A minibinder for a bacterial ArsR family regulator

The target was a bacterial ArsR family transcriptional regulator.

Target sequence: MEFSETEMELLELQADILKMLSNPKRLAIVHILREQERTVGELIKITGYPAANISQHLSLLKSKGLVVTRREGTYIIYALSSPKLDQACDIMREVLMEQLEHKKNLMAKAM

Starting binder sequence: PPESPEEYNAFLYENLPALEEFARRRAGGDDDDDDDDDFDALDREIEDYVRRRFEEWRRRRRQ

Structure prediction before any mutation:
């Protein structure tokens, strides 16, 4: 079975999104934005990450359409473009937790 | 010297499109996907650009 050209293009775009989510600091920012929109100053305070690091992650996320911005006075406010992004990350975390529990059970049996 | 949140916000307000353009160009690449295997390098490159741009912007404002 071969994928059509259109199907391959969609797979490439999906892979780009998954690459964005492969950094744990970037994932942390996504989880924080799920709860509430934030300025960079708020993200720095919550995470403790350096300002340039936060801005790098946000710029990359924005470039792929995963976050949106608006101006409020003299501040830039960041929000997720879709809450489904963080829901997908939650499902992947659940798979990890299932794998860790399975490994724990195998280790207990080997005793 | 460490920046204040107000100073960094002013930097972003003036420079955000340039930061986003740089990130887009580096993340997208042309047709070559060889950099896909080194996600840490891409992240470091963009962060270095942001840091350098901030220091240049700060220097001009203090003169």

All structures and outcomes here were predicted computationally, and none was tested by experiment.

The first variant made the edits L12->Y and E20->M in helix 1 of the starting binder, which served as the baseline. Computed binding went down sharply. Binder L12 had rested against target V40, and E20 had formed a salt bridge with target K62. The variant could not be placed reliably on the target. A bulkier ring or the lost charge could each have been responsible.

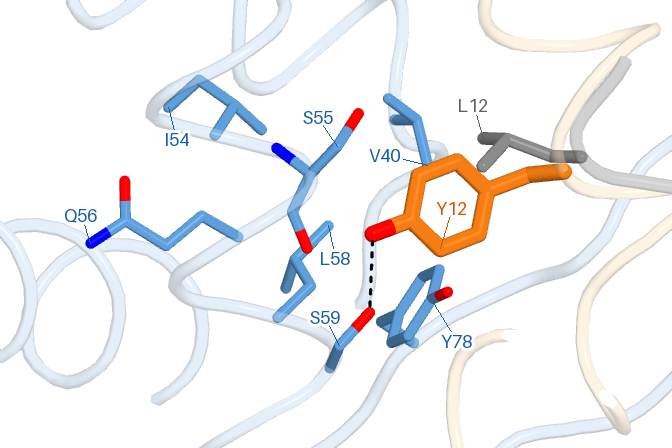
L12->Y near target V40, S55 and L58, with the old side chain in gray, the new one in orange and target residues in blue. Throughout, dashed lines are the polar contacts of just the one model drawn; the discussion ignores those that don't recur across predictions.

With N9->W in helix 1, computed binding fell steeply. The binder's asparagine had hydrogen-bonded to the backbone of target T74 and lain against Y75. No dependable pose emerged for tryptophan, which was probably too large to reproduce that close polar contact.

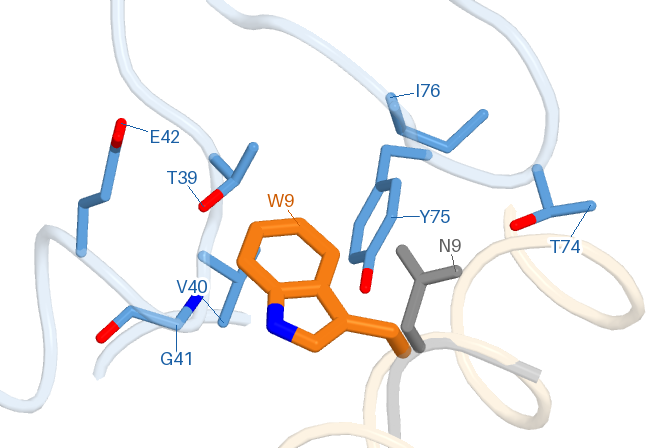
N9->W, overlaid on the baseline pose, with target T39, V40, T74 and Y75.

The edit D43->L in helix 2 lowered computed binding. Binder D43 had made hydrogen bonds to target N23 and Q56 and a salt bridge to R26. Leucine has a similar branched shape but can form neither kind of bond, which may explain why the binder's position became uncertain.

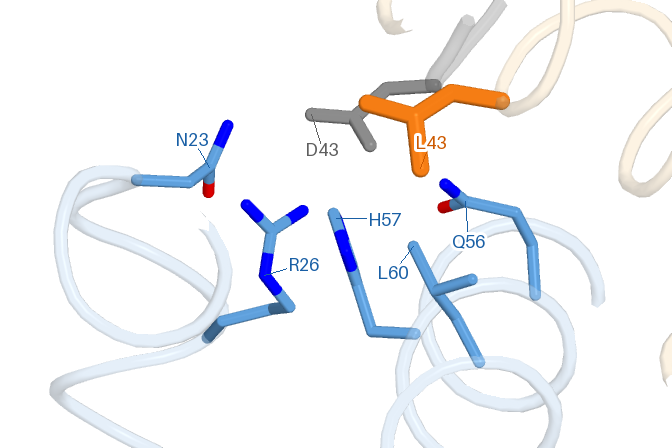
D43->L among target N23, R26 and Q56.

Y8->V in helix 1, paired with D36->S in the connecting loop, left computed binding about the same. Binder Y8 had contacted target V40 and A51 and hydrogen-bonded to S55. Valine kept V40 and A51 and exchanged S55 for I44, while binder L12 picked up S55, perhaps compensating. Neither residue at position 36 made lasting contact. The edits were not kept.

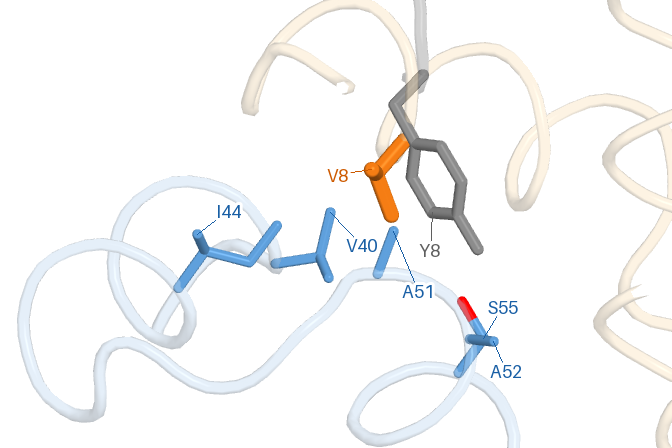
Y8->V beside target V40, I44, A51 and S55.

When Y8->S was made alone, computed binding held steady, and the baseline stayed as it was. Serine only grazed target V40, I44 and A51. Binder L12 and L16 gained contacts with target S55 and S59, while some packing elsewhere was lost. The tyrosine was apparently dispensable.

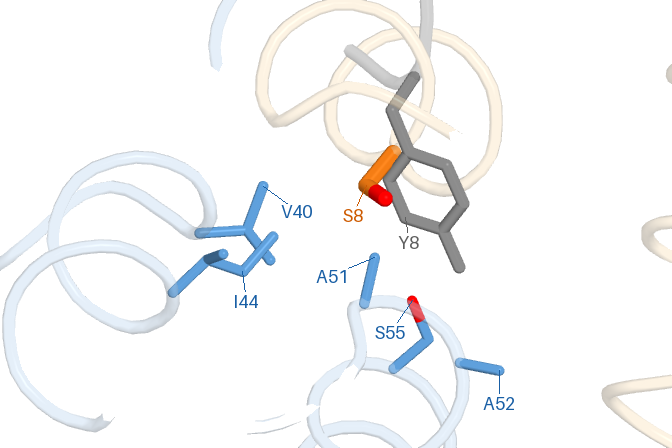
Y8->S with target V40, I44, A51 and S55.

After Y13->D in helix 1, computed binding went down. The binder's tyrosine had lain against target R71, T74 and I76, with a hydrogen bond to R71. Aspartate might in principle pair with that arginine, but the variant had no well-defined pose, suggesting that charge could not replace the ring's broad surface.

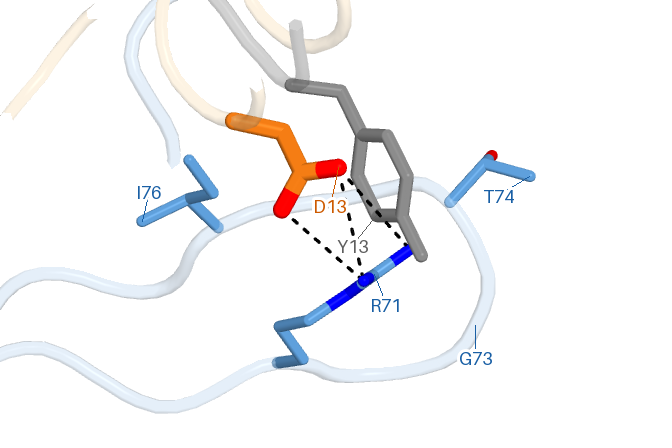
Y13->D beside target R71, T74 and I76.

Together, L19->I and E20->R in helix 1 sent computed binding far down. Binder L19 had only brushed target S59, whereas E20 had paired with target K62. Arginine would set a positive charge against that lysine, a plausible cause, though the complex was uncertain and the edits were not separated.

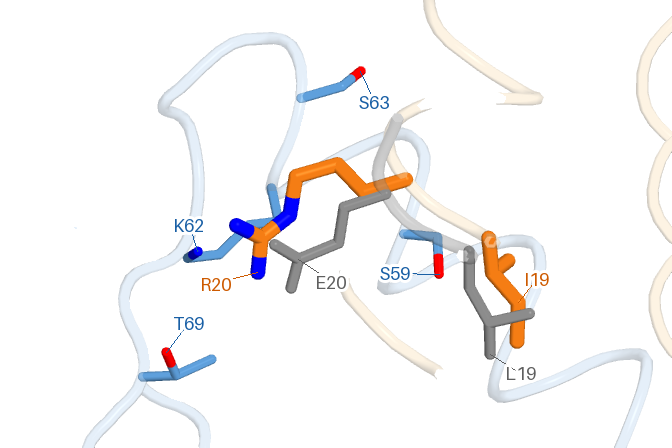
L19->I and E20->R, overlaid on the baseline pose, with target S59 and K62.

The single edit L19->Y brought a large drop in computed binding and left no trustworthy pose. Leucine's faint contact with target S59 did not explain so great a loss. There may have been too little room for a ring.

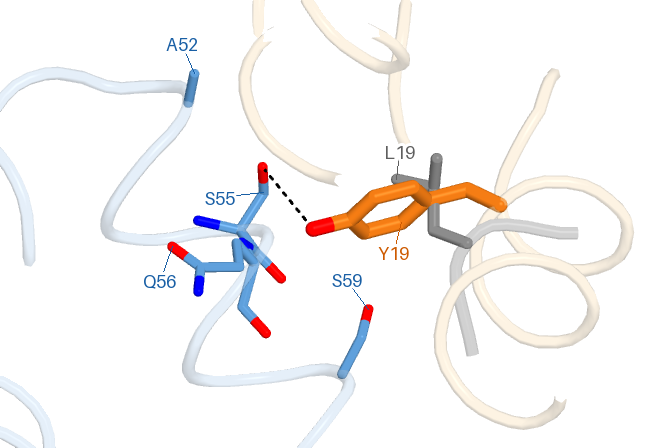
L19->Y near target S55, Q56 and S59.

With D43->T, computed binding declined. Threonine is polar, but it lacks the charge that had paired the binder with target R26, and no reliable contacts with target N23 or Q56 could be assigned. Taken with the leucine result, this suggested that the site needed the carboxylate itself.

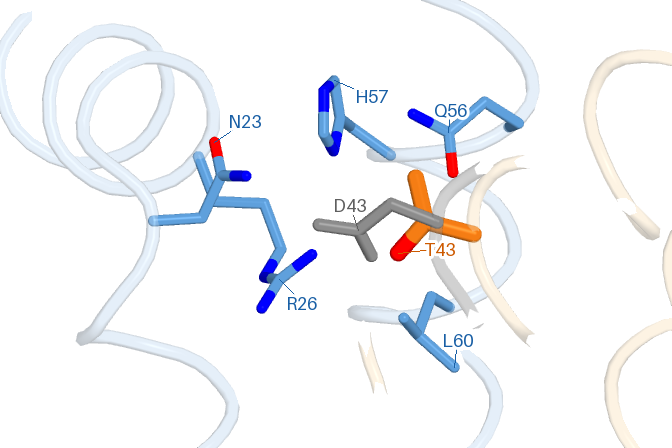
D43->T among target N23, R26 and Q56.

The helix 2 edits F39->A and I46->L made little difference to computed binding and were not retained. Alanine gave up the contact of binder F39 with target K19, while leucine covered target Q56 and L60 as isoleucine had. Hydrogen bonds from binder Y8 to target S55 and from binder D43 to target Q56 also disappeared, so neither seemed essential.

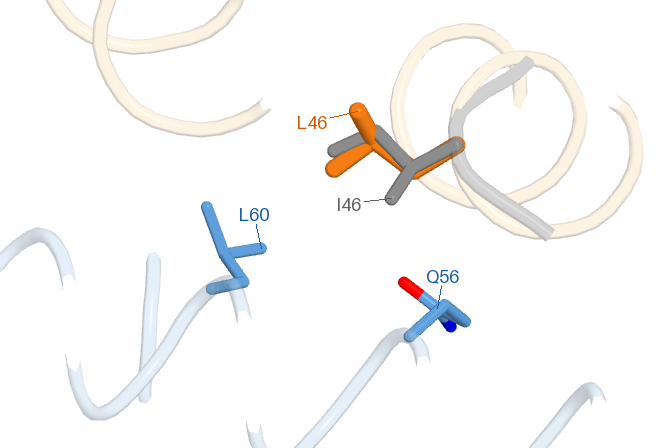
I46->L against target Q56 and L60.

E47->K in helix 2 took computed binding down. The binder's glutamate had lain along target A52, N53 and Q56 and hydrogen-bonded to N53. Lysine reverses the charge and cannot accept a hydrogen bond, either of which might account for the unsettled pose.

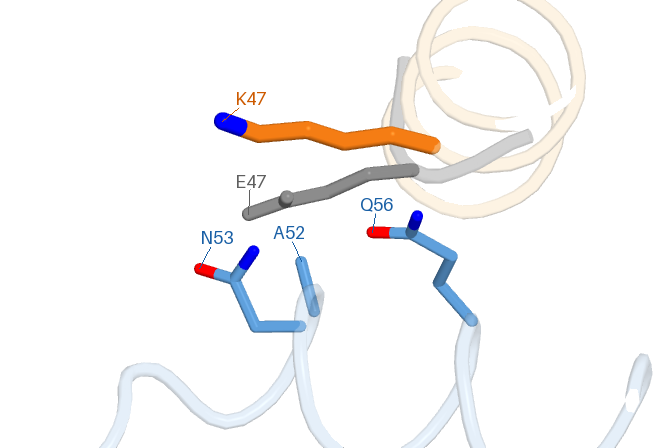
E47->K beside target A52, N53 and Q56.

Combining E20->R with the loop edit D36->M cut computed binding severely, and the binder could not be positioned with confidence. D36 had made no persistent contact, so suspicion fell on the lost salt bridge to target K62. Every variant lacking binder E20 fared badly, although each carried a second edit.

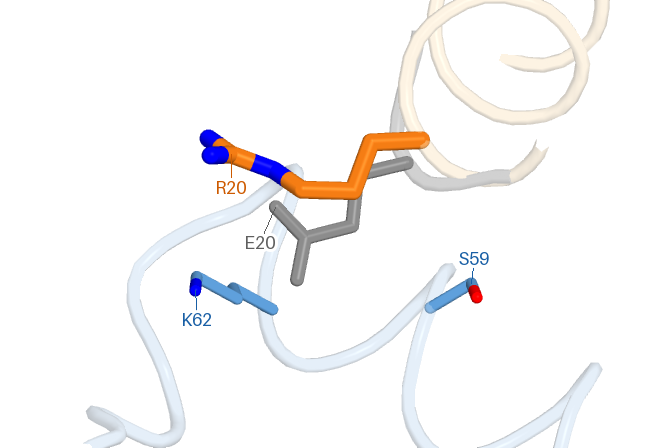
E20->R with target S59 and K62.

With Y8->F and Y13->F, computed binding went up, and this variant became the baseline. Binder F8 lost the hydrogen bond to target S55 but touched A52 as well as V40, A51 and S55. Binder F13 stayed against target R71, T74 and I76 and hydrogen-bonded to R71 through its own backbone. Binder P5 also gained contact with target I44. Rings without hydroxyls seemed to suit these partly nonpolar surfaces, though neither edit could be credited alone.

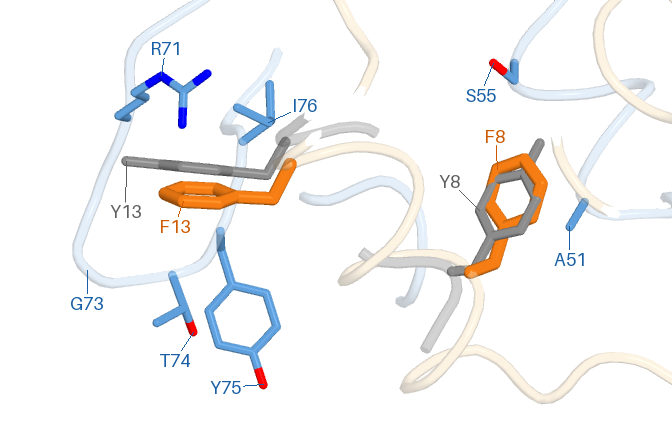
Y8->F and Y13->F with target A51, S55, R71, T74 and I76.

A23->I in helix 1 and D43->Y in helix 2 drove computed binding far below the new baseline. Binder A23 had sat against target S59, and D43 had bonded to target N23, R26 and Q56. No credible pose remained. Losing the carboxylate probably hurt again, and the extra bulk at either position may have added crowding.

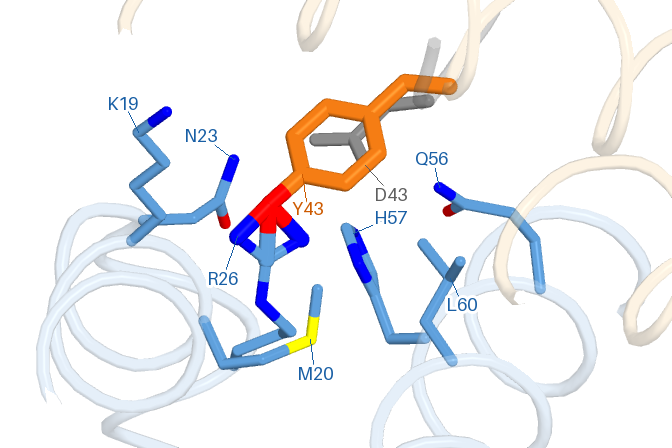
D43->Y among target N23, R26, Q56 and L60.

The pairing of P5->H in helix 1 with D37->Y in the loop left computed binding essentially level and was not carried forward. Histidine met target G41 and I44 just as proline had. Tyrosine reached target K19, which the aspartate had not, but only glancingly.

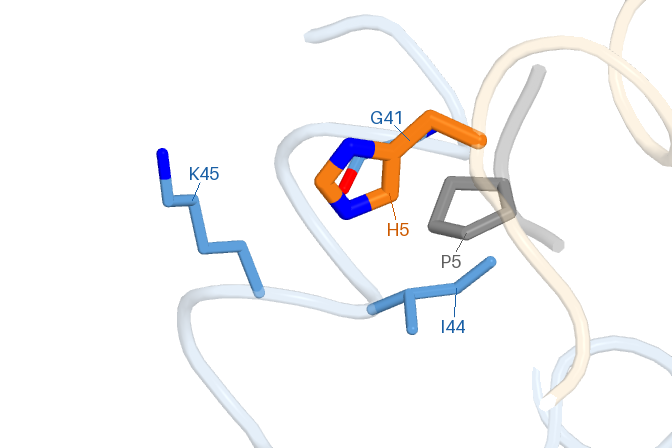
P5->H beside target G41, I44 and K45.

After E47->I and V50->N in helix 2, computed binding dropped a long way. The edits removed the binder's hydrogen-bonding partner for target N53 and put a polar amide where valine had touched the methyl group of target A52. Either mismatch could have mattered, but the new pose was too uncertain to tell.

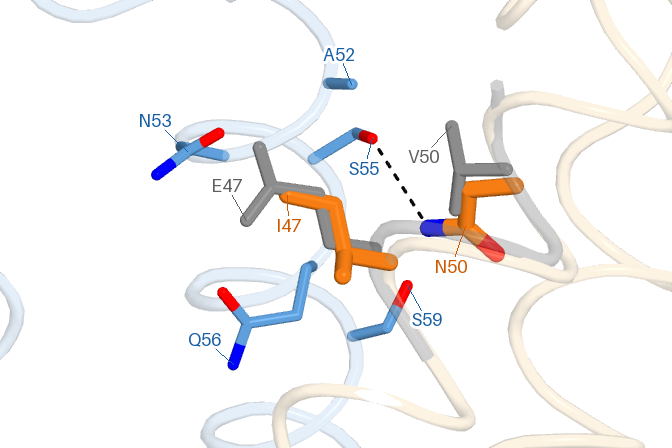
E47->I and V50->N with target A52, N53 and Q56.

The edit N9->D raised computed binding and joined the baseline. The binder's side chain stayed against target Y75 but traded its hydrogen bond to the T74 backbone for bonds to target T39 and the backbone of V40 and G41. These residues lie at the start of a target helix, where exposed backbone NH groups favor a negative charge, so aspartate probably capped the helix. Binder E6 also gained a salt bridge with target K45.

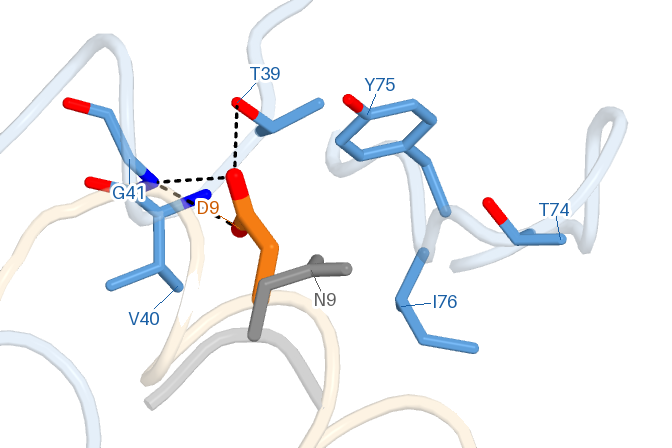
N9->D with target T39, V40, G41, T74 and Y75.

When F39->M and V50->I were added in helix 2, computed binding rose, and both edits entered the baseline. Binder F39 had by then contacted target K19 and M20, and methionine kept only M20. Isoleucine extended valine's contact with target A52 to S55 and Q56. Fuller packing along that target helix was a plausible reason, although neither edit was tested alone.

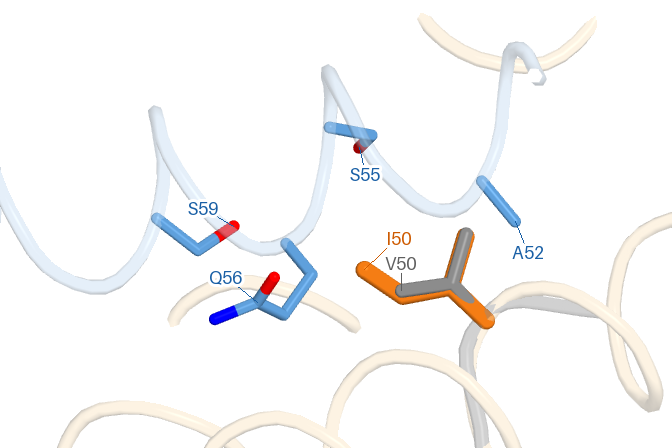
V50->I against target A52, S55 and Q56.

With L16->D in helix 1, computed binding went down heavily. The binder's leucine had rested on target I76, and the variant found no convincing placement. Burying a charge against a hydrocarbon side chain was the likely cost.

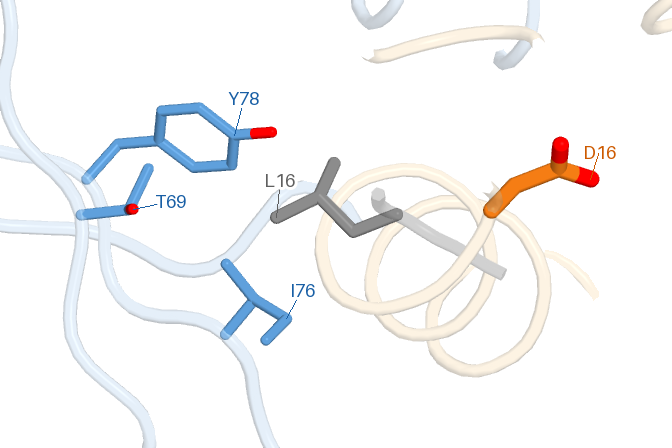
L16->D, overlaid on the baseline pose, with target T69, I76 and Y78.

The best design carried Y8->F, N9->D, Y13->F, F39->M and V50->I. Its computed binding was far above that of the starting binder, and its interface was predicted with confidence.

Final binder sequence: PPESPEEFDAFLFENLPALEEFARRRAGGDDDDDDDDDMDALDREIEDYIRRRFEEWRRRRRQ

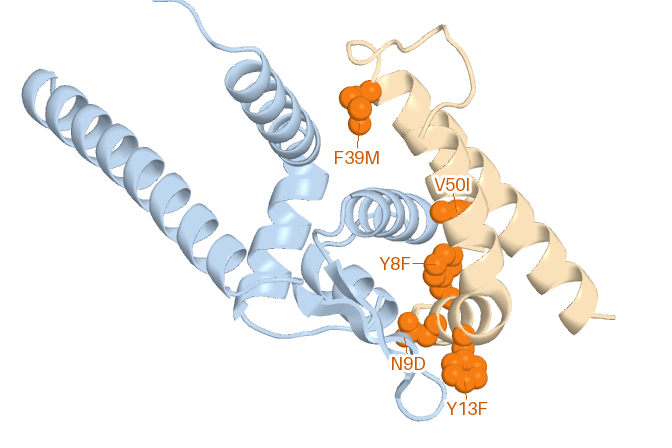
The final complex, with the target in pale blue, the binder in pale orange and side chains that differ from the start as orange spheres.

On binder helix 1, the predictions favored phenylalanine at positions 8 and 13, the former against target V40, A51, A52 and S55 and the latter against R71, T74 and Y75, although position 8 also tolerated small residues. Binder L12 and L16 supplied nonpolar contact with target V40 and I76. On helix 2, the favored design had methionine at 39 against target M20, isoleucine at 46 against Q56 and L60, where leucine also fitted, and isoleucine at 50 against A52, S55 and Q56.

Around this packing, the predictions favored acidic binder residues with specific partners: D9 at the target helix start formed by T39, V40 and G41, E20 at target K62, D43 at target N23, R26 and Q56, and E47 at target N53. They argued against removing or reversing those charges, putting aspartate at packing positions 13 or 16, or introducing large rings at 9 or 19.